The target is a response regulator from Pseudomonadota, possibly just one domain of it. Its site spans a helix, the loop that follows and a stretch near the N-terminus, and the binder is an antibody Fv.

Target sequence: MNATSSPRQDRIVVVDDDARIRDLLRRYLTQEGFDVLLAEDAKALARLQTRETIDLIVLDLMLPGKDGLSICR

Starting Fv: VH: QVQLLQSGAELVRPGSSVKISCKASGYTFTSHLIHWVKQRPGQGLEWIGQIDPSRGFTHYNGNFRDKATLTADKSSSTAYMHLSSLTSEDSAVYFCARLYTVKEDFDYWGQGTLVTVSA VL: DIQMTQSPASLSVSVGETVTITCRASENIDDELIWYQQKQGKSPQLLVYAASKLADGVPSRFSGSGSGTQYSLKINSLQSEDFGSYYCQHIENPPLTFGAGTKLEIK

Computed backbone of the complex, before any changes:
């Protein structure tokens, strides 16, 4: 019996310094059934990592040259 | 009611290892981080590290990176800390804790596990 | 790593007095500071989070203040149940280091 693993929404952190991109991804991912957290930079991400369980990190515009999909390091 | 229940006291010899358990109840185990803290007798608190029990991601204090290994078993709602190559400096009370989060303004601590390393 | 310098290491005071404990962070921690109380033989307990917000059930004689690198915990009109040890901890980024602690003793 798996009583302690009640399904919860997977929690995704969107990391991007552009608030429009953060809001766009938040809306899209929320519609897809995820619990979404936002971070504007690496410092904000580090804070979240010490406080929240996180299943996936989506990095956009945090690295020189946008390298597409940087998922869960 | 949230509870973190730790395994009992350990008396061990130098050079050996020990594994301390921290069983969580009263909440969804995978929804909160578990932190581990050391307190030597009459001394202050020292953060060892944390584990995300959903994915097994860990962060360690550098002082403990070669000493402590954190794991979690989702099926038993239990977090573990393995301490290796024990010395007298490892004699301490060890706590597991579910600390403050952005969503909640309270914490829960285990009762502590005394480890005594005796030559 | 962010270092936390807590002072004083100990205080000997009487019931009814007001005490102030300080923590200095080696770099800005943006109010990501927690205060704990630990009574002899017990686990630590949350008193203050976000530098200045009282946890549920904490008496109003406790207050936290500060910003940047300088933070304080104040206990007004000390009660007999307030004796014990107090610790600050930053939670800005790992490692989440503690101050060395302040032992508050009855004079």

The site runs from Thr4 to Arg11 and from Lys43 to Asp55. Numbering is sequential along each chain; binder residues are marked VH or VL, and unmarked residues are the target's. All structures and binding effects come from a prediction model, not from measurement. Each variant is built on and compared with the incumbent, the best design so far.

What happens with VH p.Thr30Ser in CDR-H1 and VL p.Ile91Asp in CDR-L3?

Result: The modelled interface improves, and both swaps are kept. VL Ile91 packed against Arg51 and hydrogen-bonded to it through the backbone; aspartate forms a salt bridge instead, a natural match for arginine. VH Ser30 retains threonine's backbone hydrogen bond to Arg8, and VH Tyr100 gains a hold on Arg51. Neither swap can be credited alone.

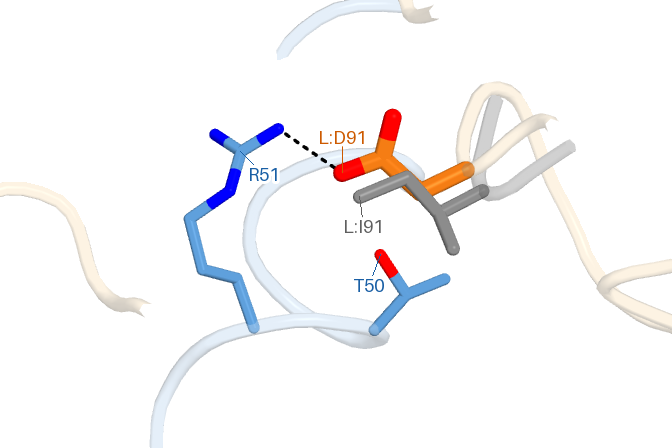
VL p.Ile91Asp near Thr50 and Arg51, with the old side chain gray, the new one orange and target residues blue. Here and below, any dashes link polar atoms that lie close in one sampled model; a bond that most other predictions lack is treated as absent in the text.

How do VH p.Ser30Gln and, in CDR-L3, VL p.Leu96Lys fare?

Result: This is a poorer predicted binder, so the incumbent stays. VH Gln30 loses the backbone bond to Arg8, as VH Ser54 loses its own hydrogen bond there. VL Lys96 still packs against Thr50, but places a charge where a hydrophobic side chain sat. Either could be costly.

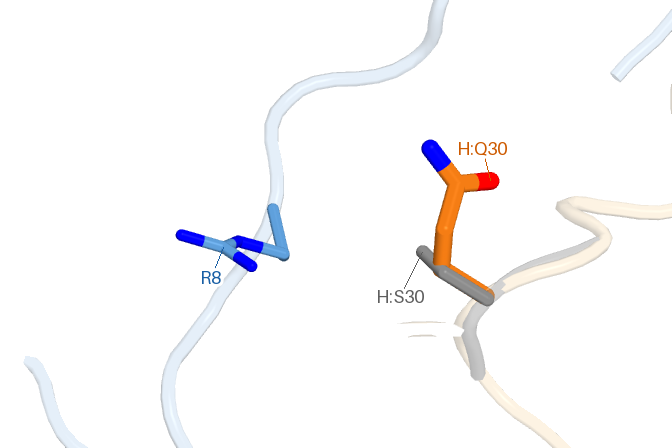
VH p.Ser30Gln beside Arg8.

What about VL p.Asp30Gln in CDR-L1 with VL p.Pro94Leu in CDR-L3?

Result: The pair is predicted to be advantageous and is carried forward. VL Gln30 trades salt bridges with Lys43 and Arg47 for a hydrogen bond to Arg47, which VL Glu32 now bridges. VL Leu94 packs against Thr50 as proline did, perhaps fitting better. VH Asp52 loses its bond to the Ile54 backbone and sits near the like-charged Asp55, so the contacts do not readily explain the gain.

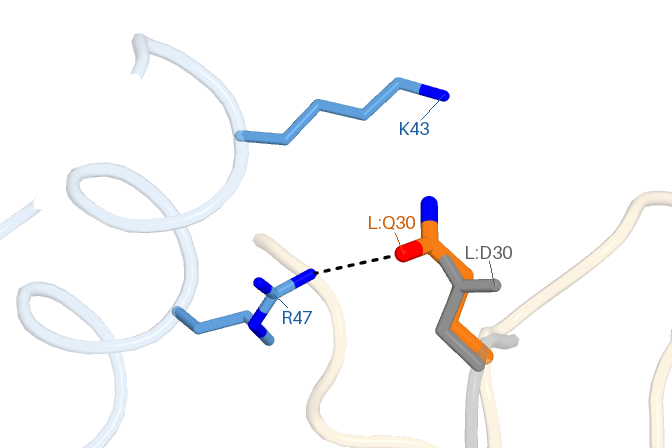
VL p.Asp30Gln with Lys43 and Arg47.

What follows from VH p.His32Tyr in CDR-H1 and VH p.Tyr100Pro in CDR-H3?

Result: By the model, this variant is more likely to bind, and it becomes the incumbent. VH position 32 only grazes Thr53 either way. Proline gives up tyrosine's hydrogen bond to Arg51, while VH Val102 now packs against that arginine. A reshaped CDR-H3 is a plausible but unproven explanation.

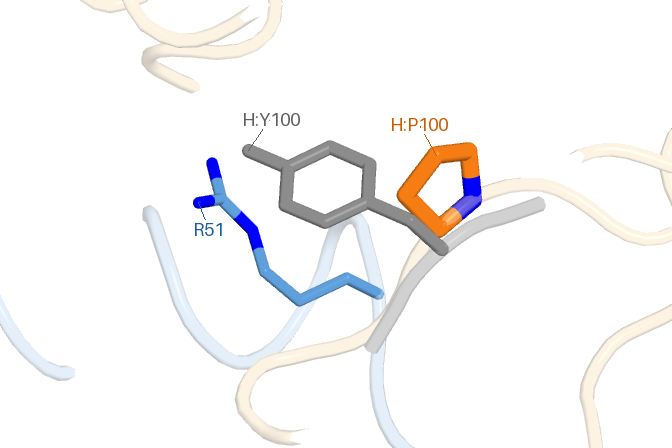
VH p.Tyr100Pro beside Arg51.

How does the Fv respond to VH p.Asp52Asn in CDR-H2 and VL p.Leu94Pro?

Result: The modelled interface deteriorates sharply, and the variant is dropped. VH Asn52 still packs against Thr53, removes the like-charge pairing with Asp55 and bonds to the Ile54 backbone, all seemingly helpful. VL Pro94 still meets Thr50. The cost may lie at Arg51, which loses VH Val102's packing and VL Asp91's backbone bond.

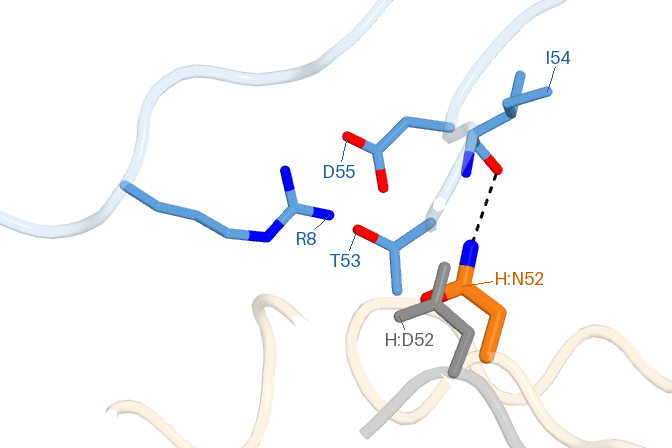
VH p.Asp52Asn among Arg8, Thr53, Ile54 and Asp55.

What comes of VH p.Ser31Trp in CDR-H1 together with VH p.Asp52Leu?

Result: They are predicted to be severely damaging, and the incumbent stands. Both original residues met Thr53, VH Ser31 by a backbone hydrogen bond and VH Asp52 by packing. The model cannot place this variant reliably, so crowding by the larger side chains is only a guess.

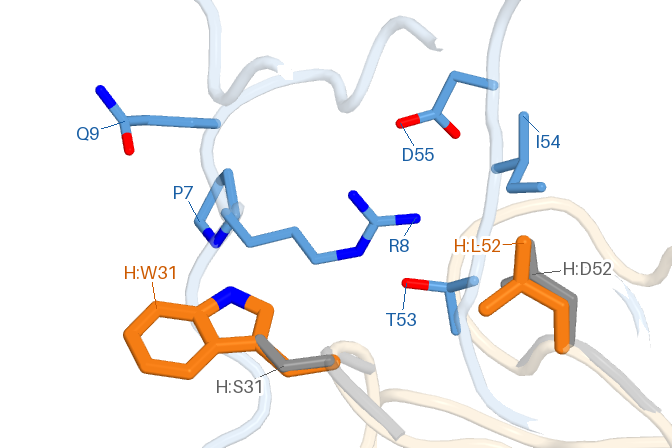
VH p.Ser31Trp and p.Asp52Leu laid onto the incumbent's pose, near Arg8, Thr53 and Asp55.

How do VH p.Gln50Thr in CDR-H2 and VH p.Pro100Trp compare with the incumbent?

Result: The variant is less likely to bind, by the model, and is set aside. VH Gln50 hydrogen-bonded to the Gln49 backbone, which the shorter threonine apparently cannot reach. VH Trp100 packs against Arg51, which proline hardly met, but VH Val102's packing and VL Asp91's backbone bond there disappear.

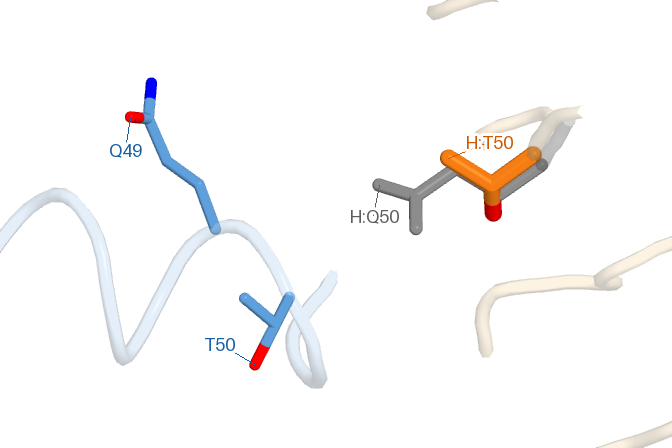
VH p.Gln50Thr with Gln49 and Thr50.

What is the effect of VH p.Tyr32Phe with VH p.Pro53Val in CDR-H2?

Result: Both are predicted to be tolerated, without displacing the incumbent. VH Phe32 brushes Thr53 as tyrosine did, suggesting that the hydroxyl matters little. VH Val53 loses proline's faint contact with the same residue.

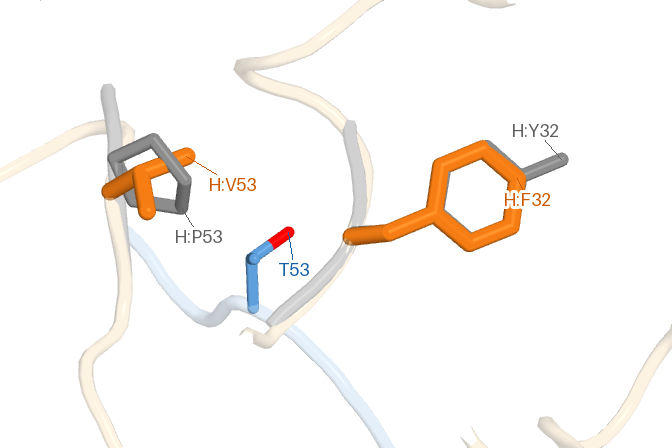
VH p.Tyr32Phe and p.Pro53Val near Thr53.

Where do VH p.Thr101Ala in CDR-H3 and VL p.Leu94Lys lead?

Result: They give a much poorer predicted binder and are not kept. VH position 101 only skims Arg51 and Glu52 before and after. VL Lys94 loses leucine's packing against Thr50, and Arg51 again loses VH Val102's packing and VL Asp91's backbone bond. The same losses accompanied the return to proline, hinting that VL Leu94 helps seat the helix.

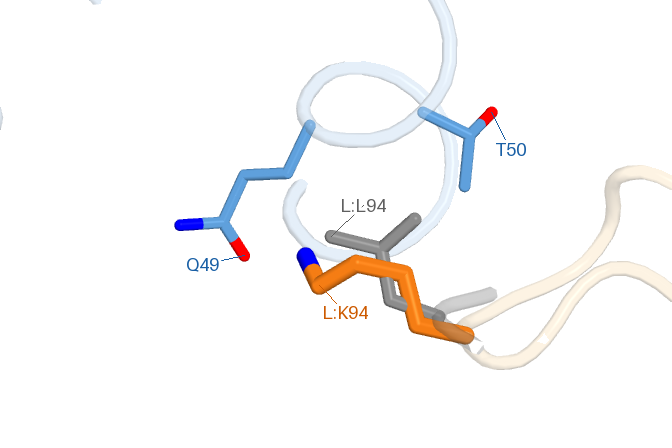
VL p.Leu94Lys near Gln49 and Thr50.

What do VH p.Tyr27Trp in CDR-H1 and VL p.Asp91Glu do?

Result: The modelled interface holds about level, so the incumbent remains. VH Trp27 loses a marginal contact with Thr4. VL Glu91 keeps the backbone bond to Arg51, but lacks aspartate's salt bridge and its backbone bond to Thr50. That bridge therefore seems dispensable.

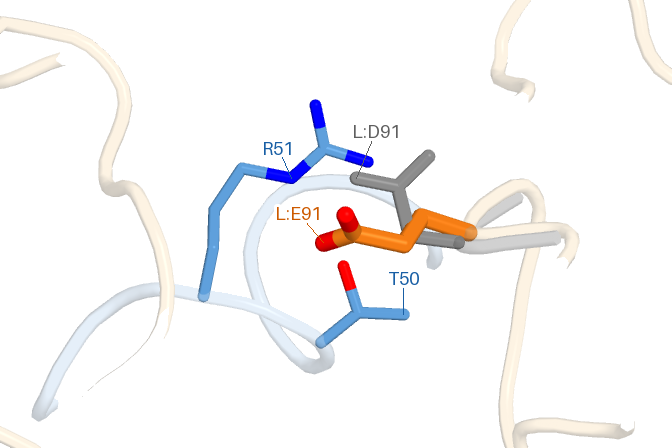
VL p.Asp91Glu with Thr50 and Arg51.

And if VL p.Asp91Glu is paired with VH p.Pro100Ile?

Result: Predicted binding is about the same, and neither swap is adopted. VH Ile100, like proline, scarcely reaches Arg51. VL Glu91 keeps the backbone bonds to both Thr50 and Arg51, again without the salt bridge.

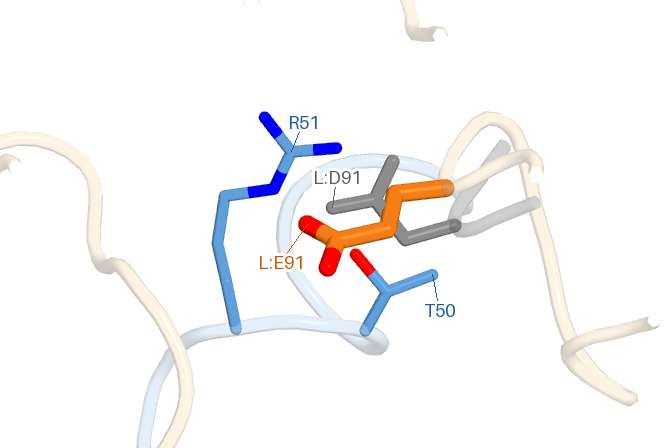
VL p.Asp91Glu beside Thr50 and Arg51 in this variant.

How do VH p.Ser30Thr and, in CDR-H2, VH p.Ser54Gly perform?

Result: The model finds little difference, and the incumbent stays. VH Thr30 preserves the backbone bond to Arg8, so either small hydroxyl residue appears to fit. VH Gly54 gives up only glancing contacts with Arg8 and Asp55.

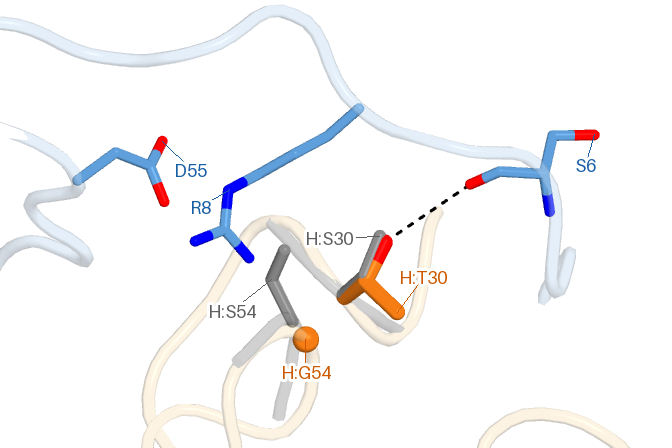
VH p.Ser30Thr and p.Ser54Gly near Ser6, Arg8 and Asp55.

What happens with VH p.His35Tyr in CDR-H1 and VH p.Val102Gly in CDR-H3?

Result: This variant is far less likely to bind, by the model, and is discarded. VH Tyr35 hydrogen-bonds to the backbone of Thr50, which histidine only grazed. Glycine, however, loses VH Val102's packing against Arg51 and Glu52 and its backbone bond to Glu52. That is the likelier cause, though tyrosine's bulk could contribute.

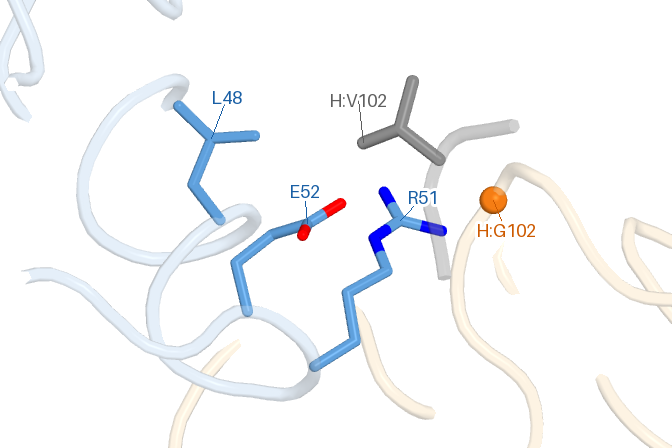
VH p.Val102Gly with Leu48, Arg51 and Glu52.

What if VH p.Ser30Thr accompanies VH p.Asp52Leu?

Result: The modelled interface deteriorates greatly, leaving the incumbent in place. VH Thr30 keeps its bond to Arg8 and was tolerated earlier, which points to leucine. VH Leu52 still packs against Thr53 and removes the like charge near Asp55, but VH Ser31 loses its backbone bond to Thr53. Aspartate may help hold these loops in position.

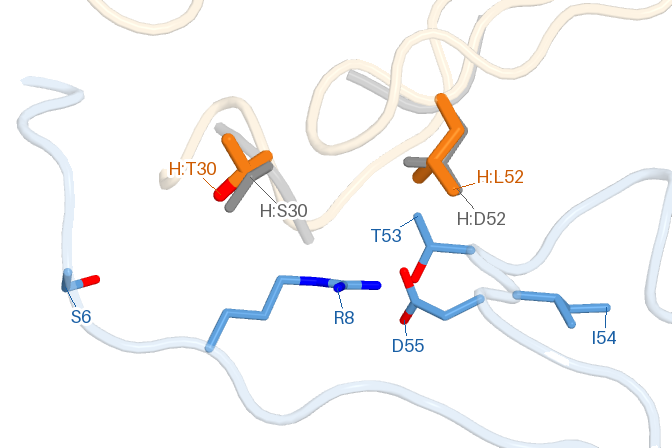
VH p.Ser30Thr and p.Asp52Leu near Arg8, Thr53 and Asp55.

What do VH p.Gly26Asp and VH p.Ser31Gly, both in CDR-H1, bring?

Result: They are predicted to be roughly neutral and are not retained. VH Asp26 packs against and hydrogen-bonds to Met1, where glycine had no stable contact, but a chain end may be too mobile to anchor anything. VH Gly31 keeps the backbone bond to Thr53 and adds one to Arg11, so serine's side chain seems unnecessary.

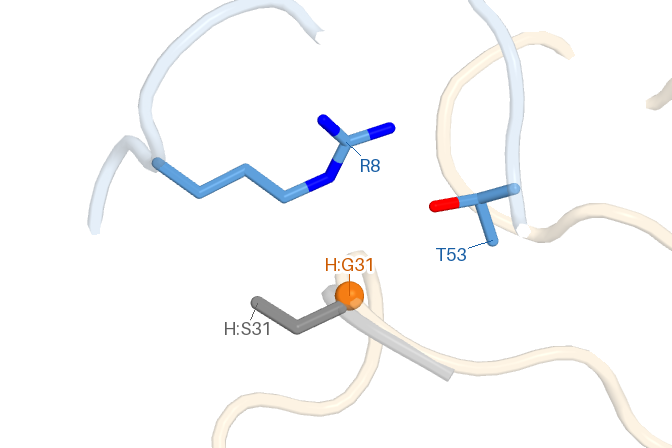
VH p.Ser31Gly near Arg8 and Thr53.

How does VH p.Leu33Ile in CDR-H1 fare alongside VH p.Asp52Leu?

Result: The pair makes a far poorer predicted binder and is dropped. VH Leu33 packed against Arg51, Glu52 and Thr53, and VH Asp52 against Thr53. No dependable pose emerges for the variant. Since VH Leu52 features in other large losses, isoleucine's own effect is unknown.

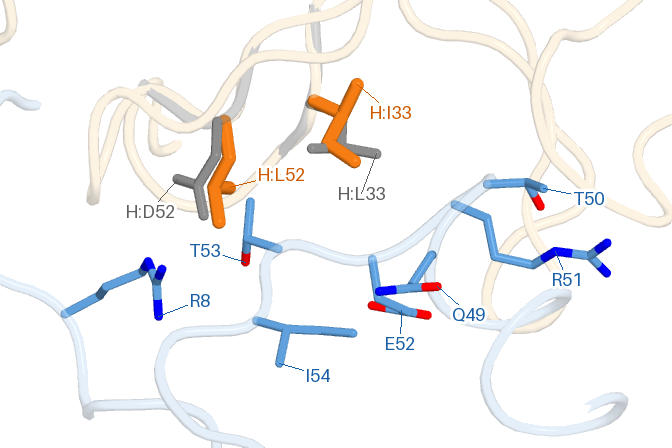
VH p.Leu33Ile and p.Asp52Leu laid onto the incumbent's pose, near Arg51, Glu52 and Thr53.

What comes of VH p.Ser54Ala with VH p.Val102Leu?

Result: The swaps are predicted to be tolerated, and the incumbent is unchanged. VH Ala54 still brushes Arg8, though no longer Asp55. VH Leu102 keeps the packing and backbone bond at Glu52 while shifting from Arg51 to Leu48. Either aliphatic side chain seems to fill this space.

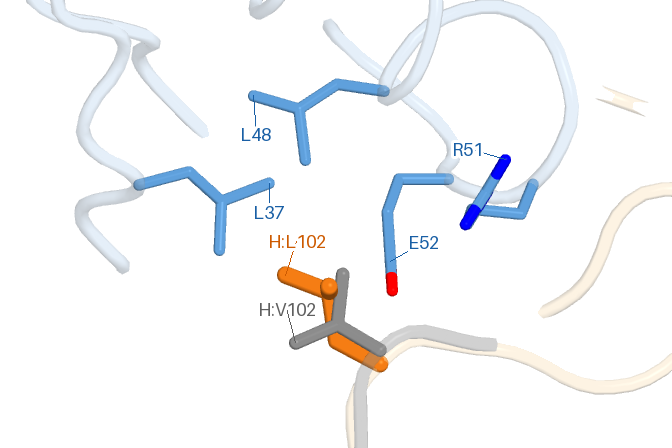
VH p.Val102Leu with Leu48, Arg51 and Glu52.

The best design overall is the fourth variant, carrying VH p.Thr30Ser, p.His32Tyr and p.Tyr100Pro with VL p.Asp30Gln, p.Ile91Asp and p.Pro94Leu. It is a far better predicted binder than the starting Fv, although its modelled interface is only moderately confident.

Final Fv: VH: QVQLLQSGAELVRPGSSVKISCKASGYTFSSYLIHWVKQRPGQGLEWIGQIDPSRGFTHYNGNFRDKATLTADKSSSTAYMHLSSLTSEDSAVYFCARLPTVKEDFDYWGQGTLVTVSA VL: DIQMTQSPASLSVSVGETVTITCRASENIQDELIWYQQKQGKSPQLLVYAASKLADGVPSRFSGSGSGTQYSLKINSLQSEDFGSYYCQHDENLPLTFGAGTKLEIK

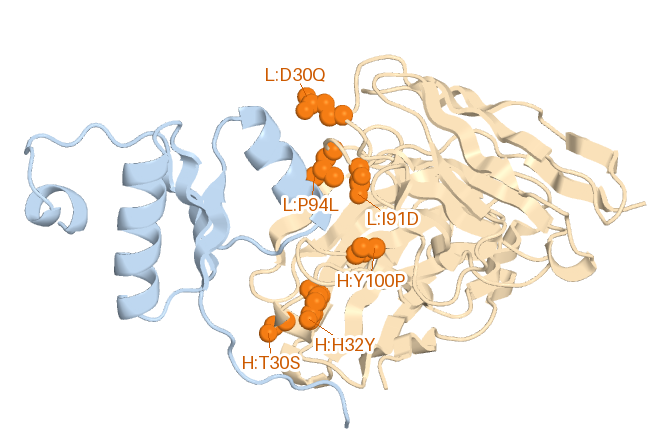
The whole final complex, with the target pale blue, the binder pale orange and side chains that differ from the start as orange spheres.

The predictions favor a binder centered on Thr50 through Thr53, with leucines at VL 94 and 96 against Thr50, VH Leu33 along Arg51 to Thr53, and valine or leucine at VH 102 against Glu52. Acidic side chains suit the helix's arginines: VL Glu32 and Glu92 bridge Arg51 and Arg47, while VL 91 accepts aspartate or glutamate. Toward the edges, the model favors VH Gln50 reaching the Gln49 backbone and small residues at VH 30 and 31 bonding through the backbone to Arg8 and Thr53. VH Arg55, never varied, pairs with Asp10 and Asp55.

Above all, the predictions favor keeping VH Asp52 despite its like-charged neighbor, since every variant replacing it falls far behind. They also argue against lysine at VL 94 or 96, proline at VL 94, glycine at VH 102, threonine at VH 50 and larger residues at VH 30 or 31. Because the swaps always come in pairs, each of these preferences remains an inference.